The target is protein E6 from Micromys minutus papillomavirus. Its binding site combines the N-terminal segment with helix, strand and loop residues from further along the chain. The binder is a 121-residue nanobody.

Target sequence: MPQPTRPYSFMELCREYTLEQLLKFLNVTLDTLMLPCHFCSSFMDLNNKASYLASQLKVIVKDCCFKGACIKCRRKLAFAERQKYQVCVGEADLVEAMVGSHVINLTVRCSECLALLTASEKLDAKCELQTFILVRHMWRTSCRACRTPAIEC

Starting nanobody sequence: QLQLVETGGGLVKPGGSLRLSCVVSGFIDDDSYLAWVRQAPGKELEWVSSINIGDGSTYYEDSVKGRFTISTDNAKNTLYLQMSSLKPEDTAVYYCARYKLLIYGIYYDHWGQGTQVTVSS

Co-folded model of the target and the binder:
Amino acid sequence: MPQPTRPYSFMELCREYTLEQLLKFLNVTLDTLMLPCHFCSSFMDLNNKASYLASQLKVIVKDCCFKGACIKCRRKLAFAERQKYQVCVGEADLVEAMVGSHVINLTVRCSECLALLTASEKLDAKCELQTFILVRHMWRTSCRACRTPAIEC
Amino acid sequence: QLQLVETGGGLVKPGGSLRLSCVVSGFIDDDSYLAWVRQAPGKELEWVSSINIGDGSTYYEDSVKGRFTISTDNAKNTLYLQMSSLKPEDTAVYYCARYKLLIYGIYYDHWGQGTQVTVSS
């Protein structure tokens, strides 16, 4: 039997929020939100919260508390996920052939920290012939922050 | 290797009841959700109900609340969907699935083969 390719959004299931949606719901600013990391229990500083927001990551709801994941724990999660669920690797041209669209239109996350890649980061990855890794159902490559300083083509 | 096998589908009249079963074999960790997902003819997949393996919390799509009950029997490693007050619009193939809440979204990584439920006069 063919596998379903587009399950329903979890937002309809249990009110999952991005950090942006949580801020609107609580009517607070990023600076004032007290957001602990689910994995290490430390409160996330503004840099960690800003990274989480920019990456459009989901808020974790557990024990009537809203939690996130700090950058350090995101890197551990990303590493563990790659070890267990890596499917294949390829350069951007192979990826584009497999998905049938240009990489700029593809959702790509960072292989190291799960940050959402911008259009310019995806173009840089293509130009520099970076390796893309398929982990579960999502293509990954390194974001600008996780690359070495020489990221220009 | 996690495997999911559905049984219990069939033909039932409107207002009737059915119980779907999903036998779970293999390891399932406590950060997993088990779900029922259905697909009516010519329609997209529709999530119906989920249960959190870790804490037993249950969730229902609005159109089935009060009519359907999700449950598990840990002794038999079986997930159930008790369906009552069935309507013709409940006609679909019902799949058992496992998903996890990942920090970037949900991901359904295991599916059963599906069981047909037909609600018809």

All structures and binding outcomes here are computed predictions, not measurements. Numbering is sequential along each chain and follows no antibody scheme. Each mutant is compared with the parent, the best design so far.

At the start, the binder's CDR3 loop supplies most of the interface, through L102, I103, Y104, Y107 and D109. In the framework, L45 and W111 rest on target P4, and W47 on target Y8 and L13.

## Mutant 1: G105W+Y108F

In CDR3, G105 grazes target K58 and Y108 grazes target P7. Once both changes are made, the binder is predicted to grip far more loosely than the parent. No reliable pose emerges. Tryptophan may be too bulky for the glycine position, although the changes are not separated.

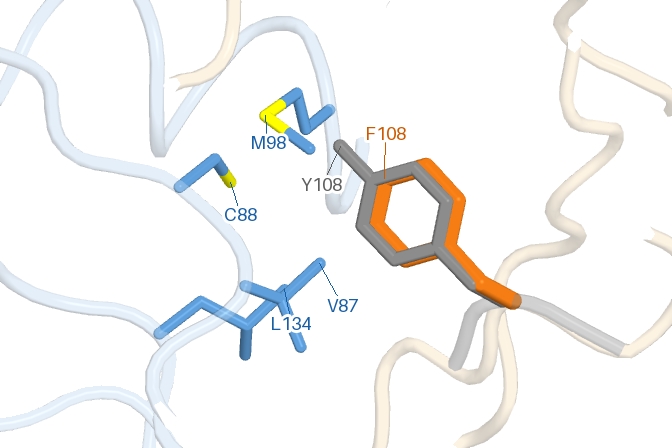
Y108F near target V87, C88, M98 and L134, with the parent overlaid on the new pose (old side chain gray, new orange, target blue). Dashes in these pictures mark polar contacts in a single prediction; a bond that most other predictions lack is treated as absent in the text.

## Mutant 2: I103L+G105S

Binder I103 lies against target L57, I60 and L114 and makes a backbone hydrogen bond with K58, which binder G105 skims. The pair is modelled as roughly binding-neutral and is not kept. L103 retains the backbone bond and trades target L57 for A69, while S105 hydrogen-bonds to target H137. Both modest changes appear to fit.

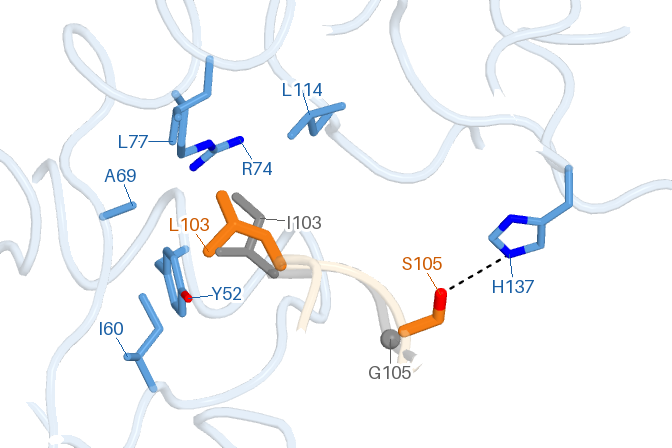
I103L+G105S with target I60, A69, L114 and H137.

## Mutant 3: I103W+Y104L

Binder I103 occupies a hydrophobic patch. Its neighbor Y104 hydrogen-bonds to target E81 and R140 and contacts R109, L114, H137 and M138. The changes greatly weaken predicted binding, leaving no dependable pose. Tryptophan may overfill the patch, and leucine cannot make the tyrosine's hydrogen bonds.

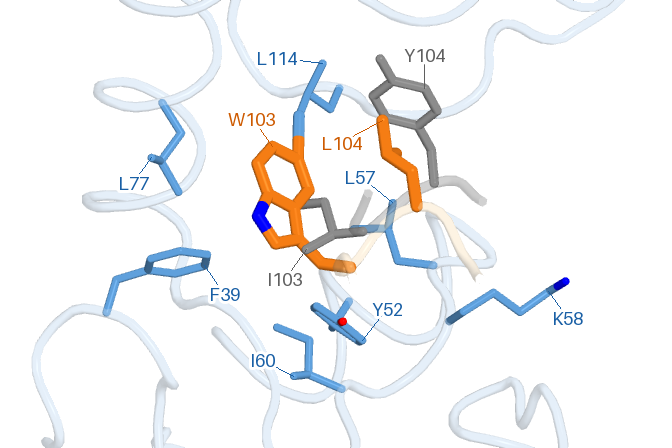
I103W+Y104L with target L57, K58, I60 and L114.

## Mutant 4: Y104F+I106S

Binder Y104 bonds to target E81 and R140, whereas I106 has no steady partner. With these changes, the expected grip is far looser than the parent's. The binder cannot be placed with confidence. Phenylalanine keeps the ring but lacks the hydroxyl, suggesting that the hydrogen bonds matter, though I106S may contribute.

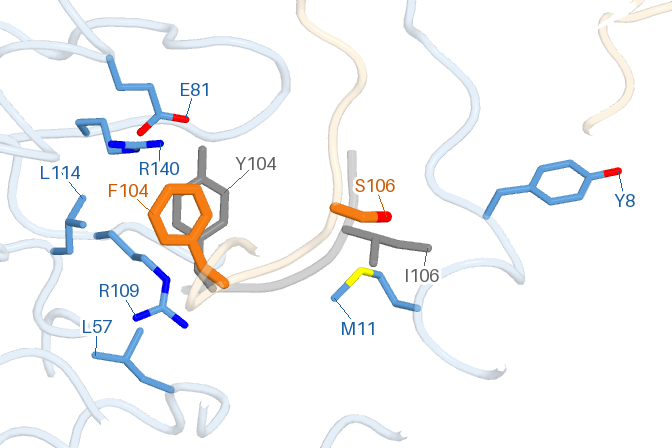
Y104F+I106S with target E81, R109, L114 and R140.

## Mutant 5: Y99D+Y104L

In CDR3, Y99 brushes target L13, and Y104 sits against target E81 and R140. For this binder, the pair severely hinders predicted binding. No clear pose remains. Loss of both ring and hydroxyl at 104 is a plausible cause, and the new charge at 99 may add to it.

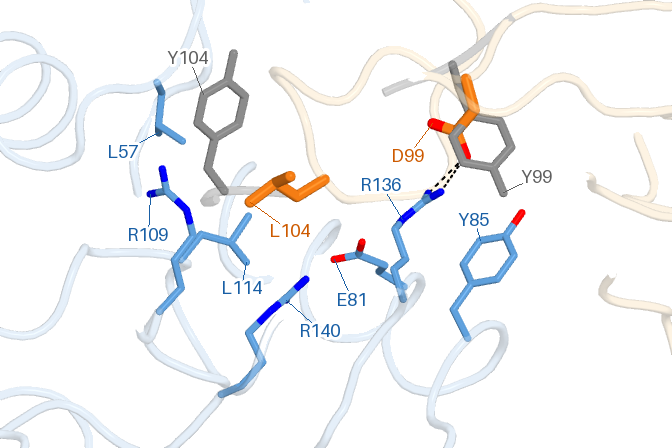
Y99D+Y104L near target E81, R136 and R140, with the parent overlaid on the new pose.

## Mutant 6: I106P+Y107D

Binder I106 makes no lasting contact, while Y107 leans on target R136 and H137. The changes leave modelled binding about the same, and the parent stays. In a shifted pose, P106 meets target L13 and D107 forms a salt bridge with target R136. Binder Y104 loses its packing against target R140, which may offset these gains.

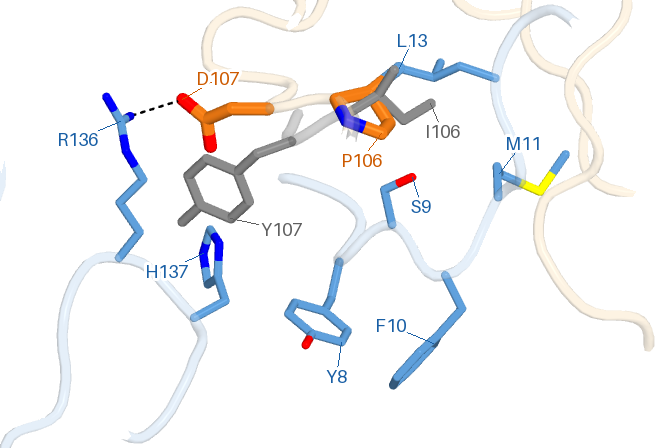
I106P+Y107D with target L13, R136 and H137.

## Mutant 7: Y99F+Y107D

Binder Y99 only just reaches target L13, and Y107 contacts target R136 and H137. This mutant is predicted to hold about as tightly as the parent, which is retained. F99 meets target F10, and D107 pairs with target R136 and hydrogen-bonds to H137. The new polar bonds may merely compensate for the lost ring at 107.

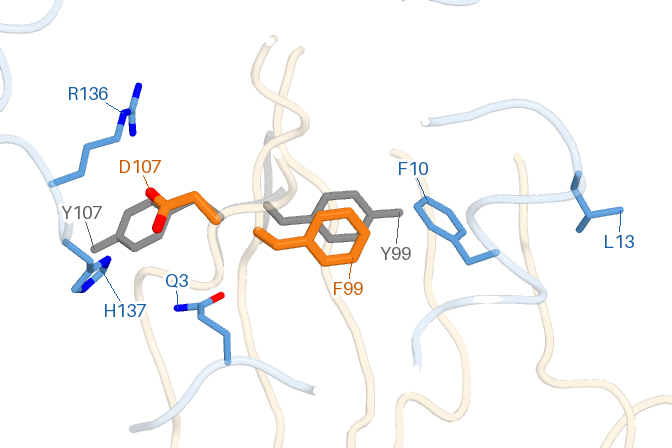
Y99F+Y107D with target F10, L13, R136 and H137.

## Mutant 8: I106P+Y107E

Binder I106 lacks a stable partner, and Y107 rests on target R136 and H137. In the model, the pair probably hinders binding, and it is dropped. The pose moves: P106 contacts target Y8 and F10, and E107 hydrogen-bonds to target Y8 and touches R136 without a salt bridge. Binder Y104 again loses packing against target R140, perhaps with less compensation.

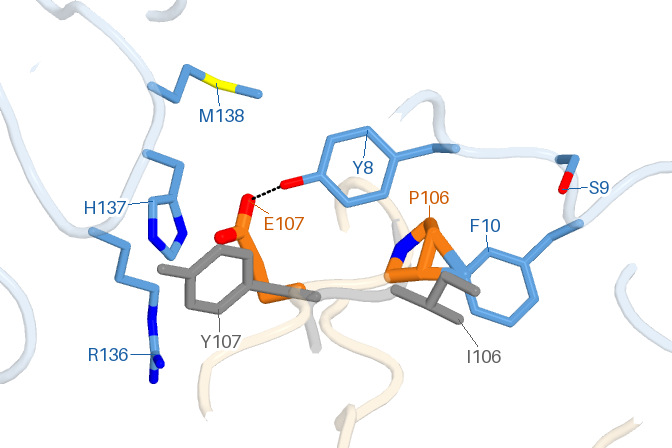
I106P+Y107E with target Y8, F10 and R136.

## Mutant 9: Y104L+I106S

Binder Y104 links target E81 and R140, while I106 holds no steady contact. The changes sharply weaken computed binding, and no trustworthy pose results. Every mutant lacking Y104 has fared this way, whatever the accompanying change, which points to this tyrosine as an anchor.

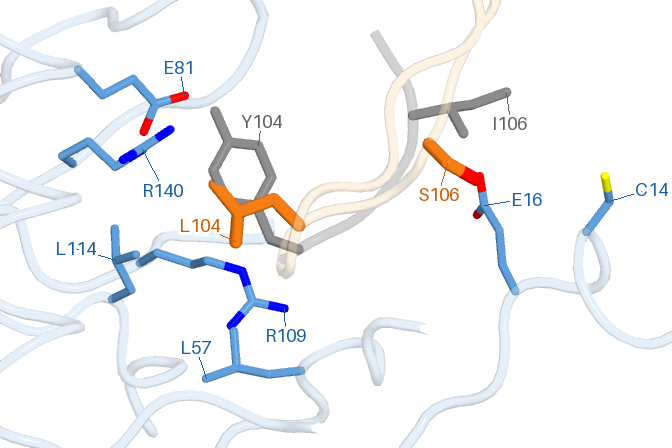
Y104L+I106S with target E16, E81, L114 and R140.

## Mutant 10: Y33M+L102E

Y33 in CDR1 has no consistent contact, and L102 in CDR3 lies against target R136. Once both are replaced, the predicted grip is far looser than the parent's. The pose is unresolved, so contacts offer no explanation. Placing an acid near target R136 is apparently not sufficient.

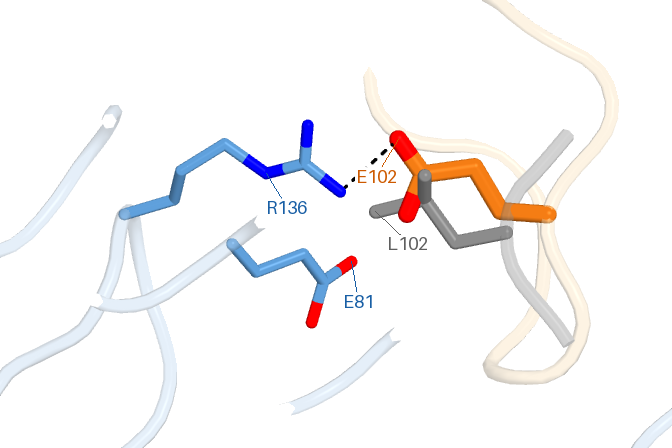
L102E with target E81 and R136.

## Mutant 11: N52R+I103L

N52 in CDR2 has no regular partner, and binder I103 contacts target L57, I60 and L114. The pair slightly helps predicted binding, and this mutant becomes the parent. L103 keeps the backbone bond to target K58 and touches I60, A69, L77 and L114. R52 only approaches the like-charged target K62, so leucine's fit is the likelier benefit, although I103L gave no net gain alongside G105S.

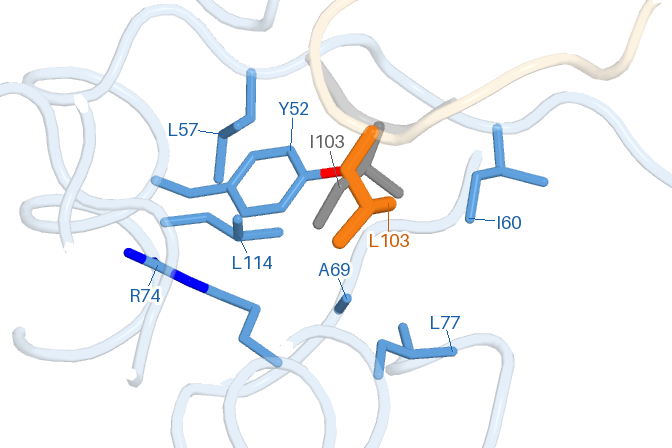
I103L with target I60, A69, L77 and L114.

## Mutant 12: L103V+G105D

Binder L103 fills the hydrophobic patch, and G105 lightly touches target E16 and K58. The changes greatly weaken modelled binding, with no credible pose. Valine may be too short for the patch, while aspartate may strain the loop or repel target E16.

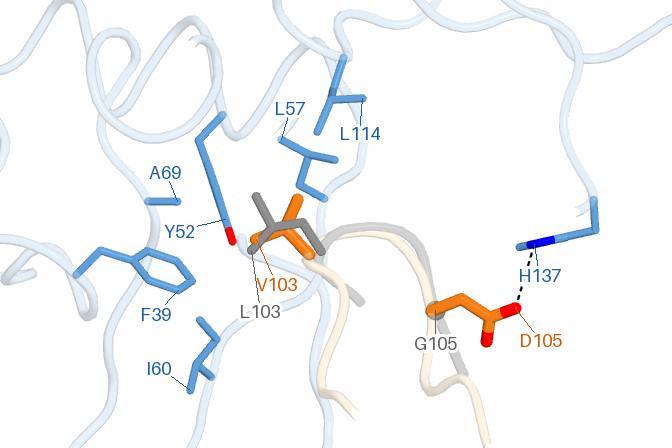
L103V+G105D with target I60, A69, L114 and H137.

## Mutant 13: I106S+Y107E

In this parent, I106 presses against target E16, and Y107 against target Q3, R136 and H137. With both changes, the binder is predicted to grip more tightly, and it becomes the parent. S106 hydrogen-bonds to target E16 and E107 forms a salt bridge with target R136, so polar side chains seem to suit these charged partners. Binder D30, D31 and R98 also gain polar contacts with target K62, H38 and Y85, respectively, and may share the credit.

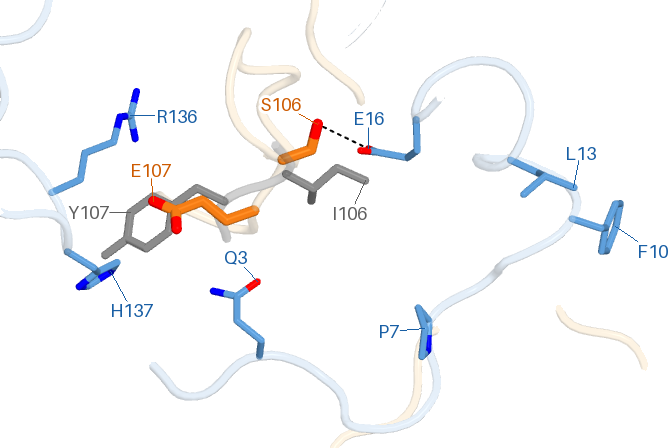
I106S+Y107E with target E16, R136 and H137.

## Mutant 14: L103V+H110V

Binder L103 contacts target I60, A69 and L77, and H110 in CDR3 lies against target Y85. The pair strongly hinders computed binding. No settled pose is found. A second large loss involving V103 suggests that the patch needs a longer side chain, though valine is never tested alone.

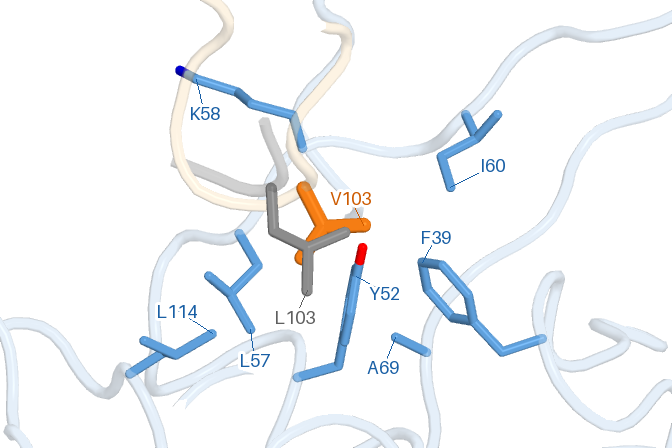
L103V with target K58, I60, A69 and L114.

## Mutant 15: R52L+Y99R

Binder R52 touches target R15 despite their like charges, and Y99 skims target Y8 and E16. The changes greatly weaken predicted binding. L52 still touches target R15, and R99 forms salt bridges with target E12 and E16. However, R99 nears the positive target K58, and binder D30, D31 and L102 lose contacts, costs that may outweigh the new bridges.

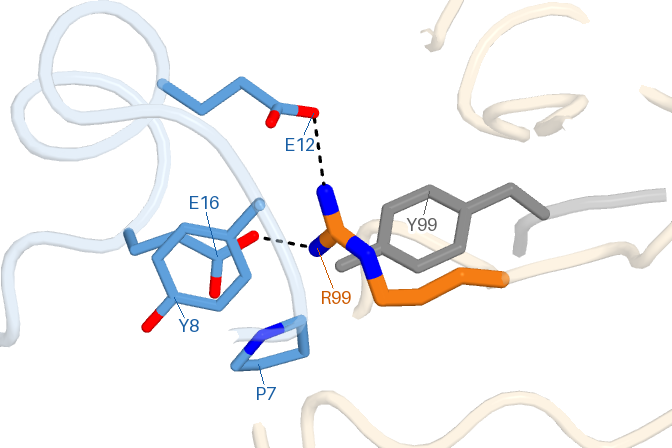
Y99R with target Y8, E12 and E16.

## Mutant 16: D30E+Y99I

D30 in CDR1 forms a salt bridge with target K62, while binder Y99 grazes target Y8 and E16. The mutant is expected to grip about as tightly as the parent and is not adopted. E30 preserves the bridge and I99 reaches target F10, but binder R98 loses its bond to target Y85. Gains and losses appear to cancel.

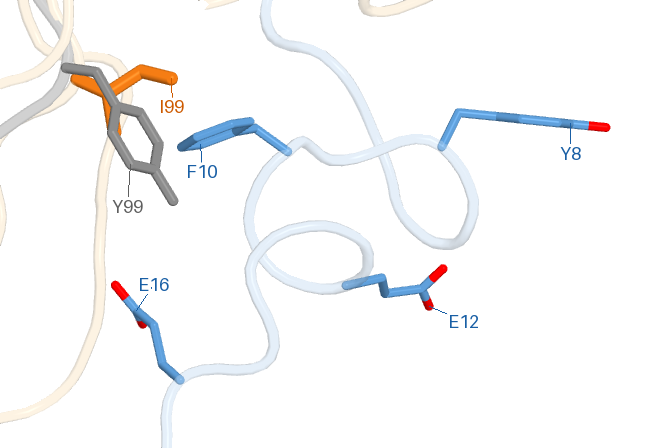
Y99I with target Y8, F10 and E16.

## Mutant 17: G105D+Y108N

Binder G105 brushes target K58, and Y108 contacts target Q3 and P4, with a backbone hydrogen bond to Q3. Together the changes severely hinder modelled binding and yield no reliable pose. Aspartate may again be a poor fit at 105, or the ring at 108 may be needed.

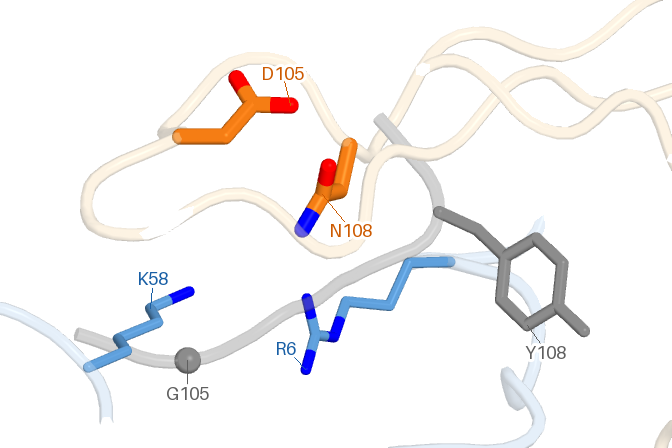
G105D+Y108N near target R6 and K58, with the parent overlaid on the new pose.

## Mutant 18: S106V+E107D

Binder S106 hydrogen-bonds to target E16, and E107 pairs with target R136. The changes weaken predicted binding. D107 keeps the salt bridge, but V106 lies against target Y8, F10 and L13 in a shifted pose. The loss of the bond to target E16, and of polar contacts from binder D30, D31 and R98, probably outweighs this packing.

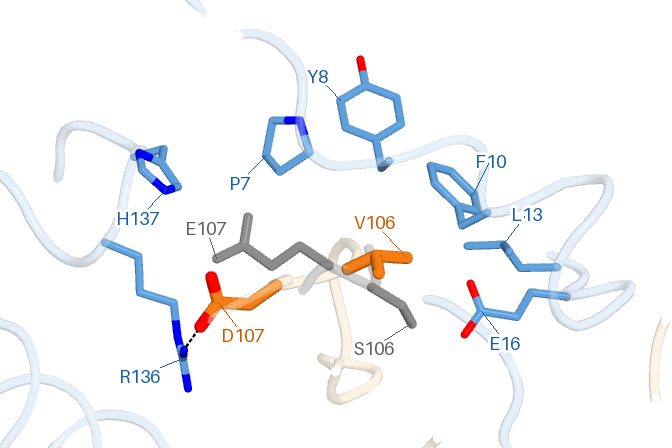
S106V+E107D with target Y8, F10, L13, E16 and R136.

## Mutant 19: L101F+Y108W

In CDR3, L101 scarcely reaches target R15, and Y108 rests on target Q3 and P4. Once both changes are made, the binder is predicted to grip more tightly than the parent, which it replaces. F101 takes over the contact with target I60 from binder L103, and W108 covers target P7 and F10. Binder Y33 and Y99 also meet target F10 and M11, respectively. The larger side chains probably bury more hydrophobic surface, though neither change is isolated.

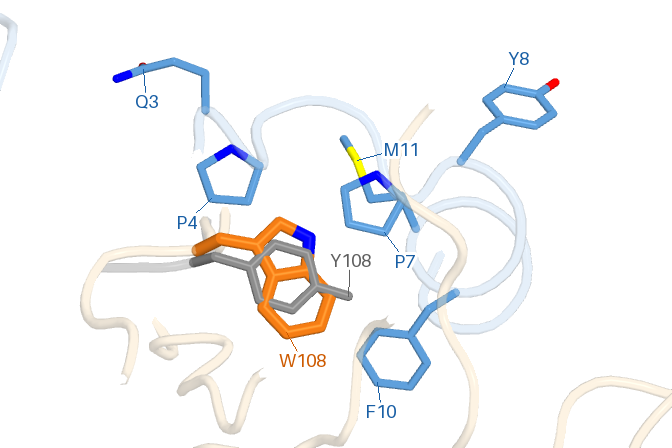
Y108W with target Q3, P4, P7 and F10.

## Final design and target preferences

Mutant 19 is the best design overall, with far stronger predicted binding than the start. It carries N52R+L101F+I103L+I106S+Y107E+Y108W.

Final sequence: QLQLVETGGGLVKPGGSLRLSCVVSGFIDDDSYLAWVRQAPGKELEWVSSIRIGDGSTYYEDSVKGRFTISTDNAKNTLYLQMSSLKPEDTAVYYCARYKFLLYGSEWDHWGQGTQVTVSS

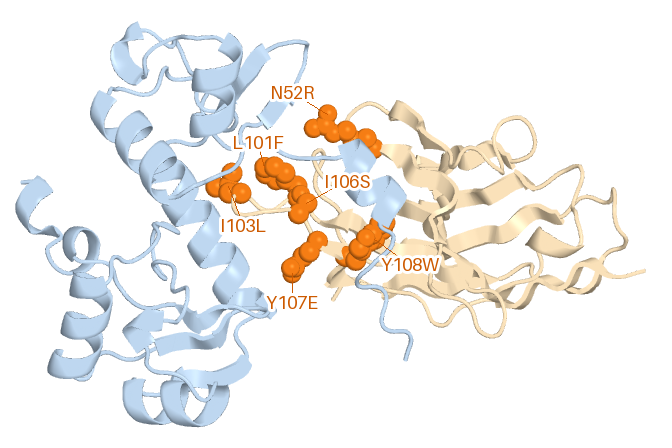
The final complex, with the target pale blue, the binder pale orange and side chains that differ from the start as orange spheres.

The predictions favor a CDR3 anchored by tyrosine at 104, hydrogen-bonded to target E81 and R140. Beside it, they favor leucine or isoleucine at 103, filling the patch around target L114 while its backbone pairs with target K58. Binder position 105 is best kept small and uncharged.

Around this core, the favored binder combines serine at 106, facing target E16, with glutamate at 107, which joins binder L102 and D109 around target R136. Aromatic residues at 101 and 108 cover target I60, P7 and F10, while framework L45, W47 and W111 hold the target's N-terminal segment.

Because every change was made in a pair, single-position preferences remain inferences. Within that limit, the predictions argue against replacing binder Y104, placing valine or tryptophan at 103, placing tryptophan or aspartate at 105, and adding salt bridges or packing at the expense of established contacts.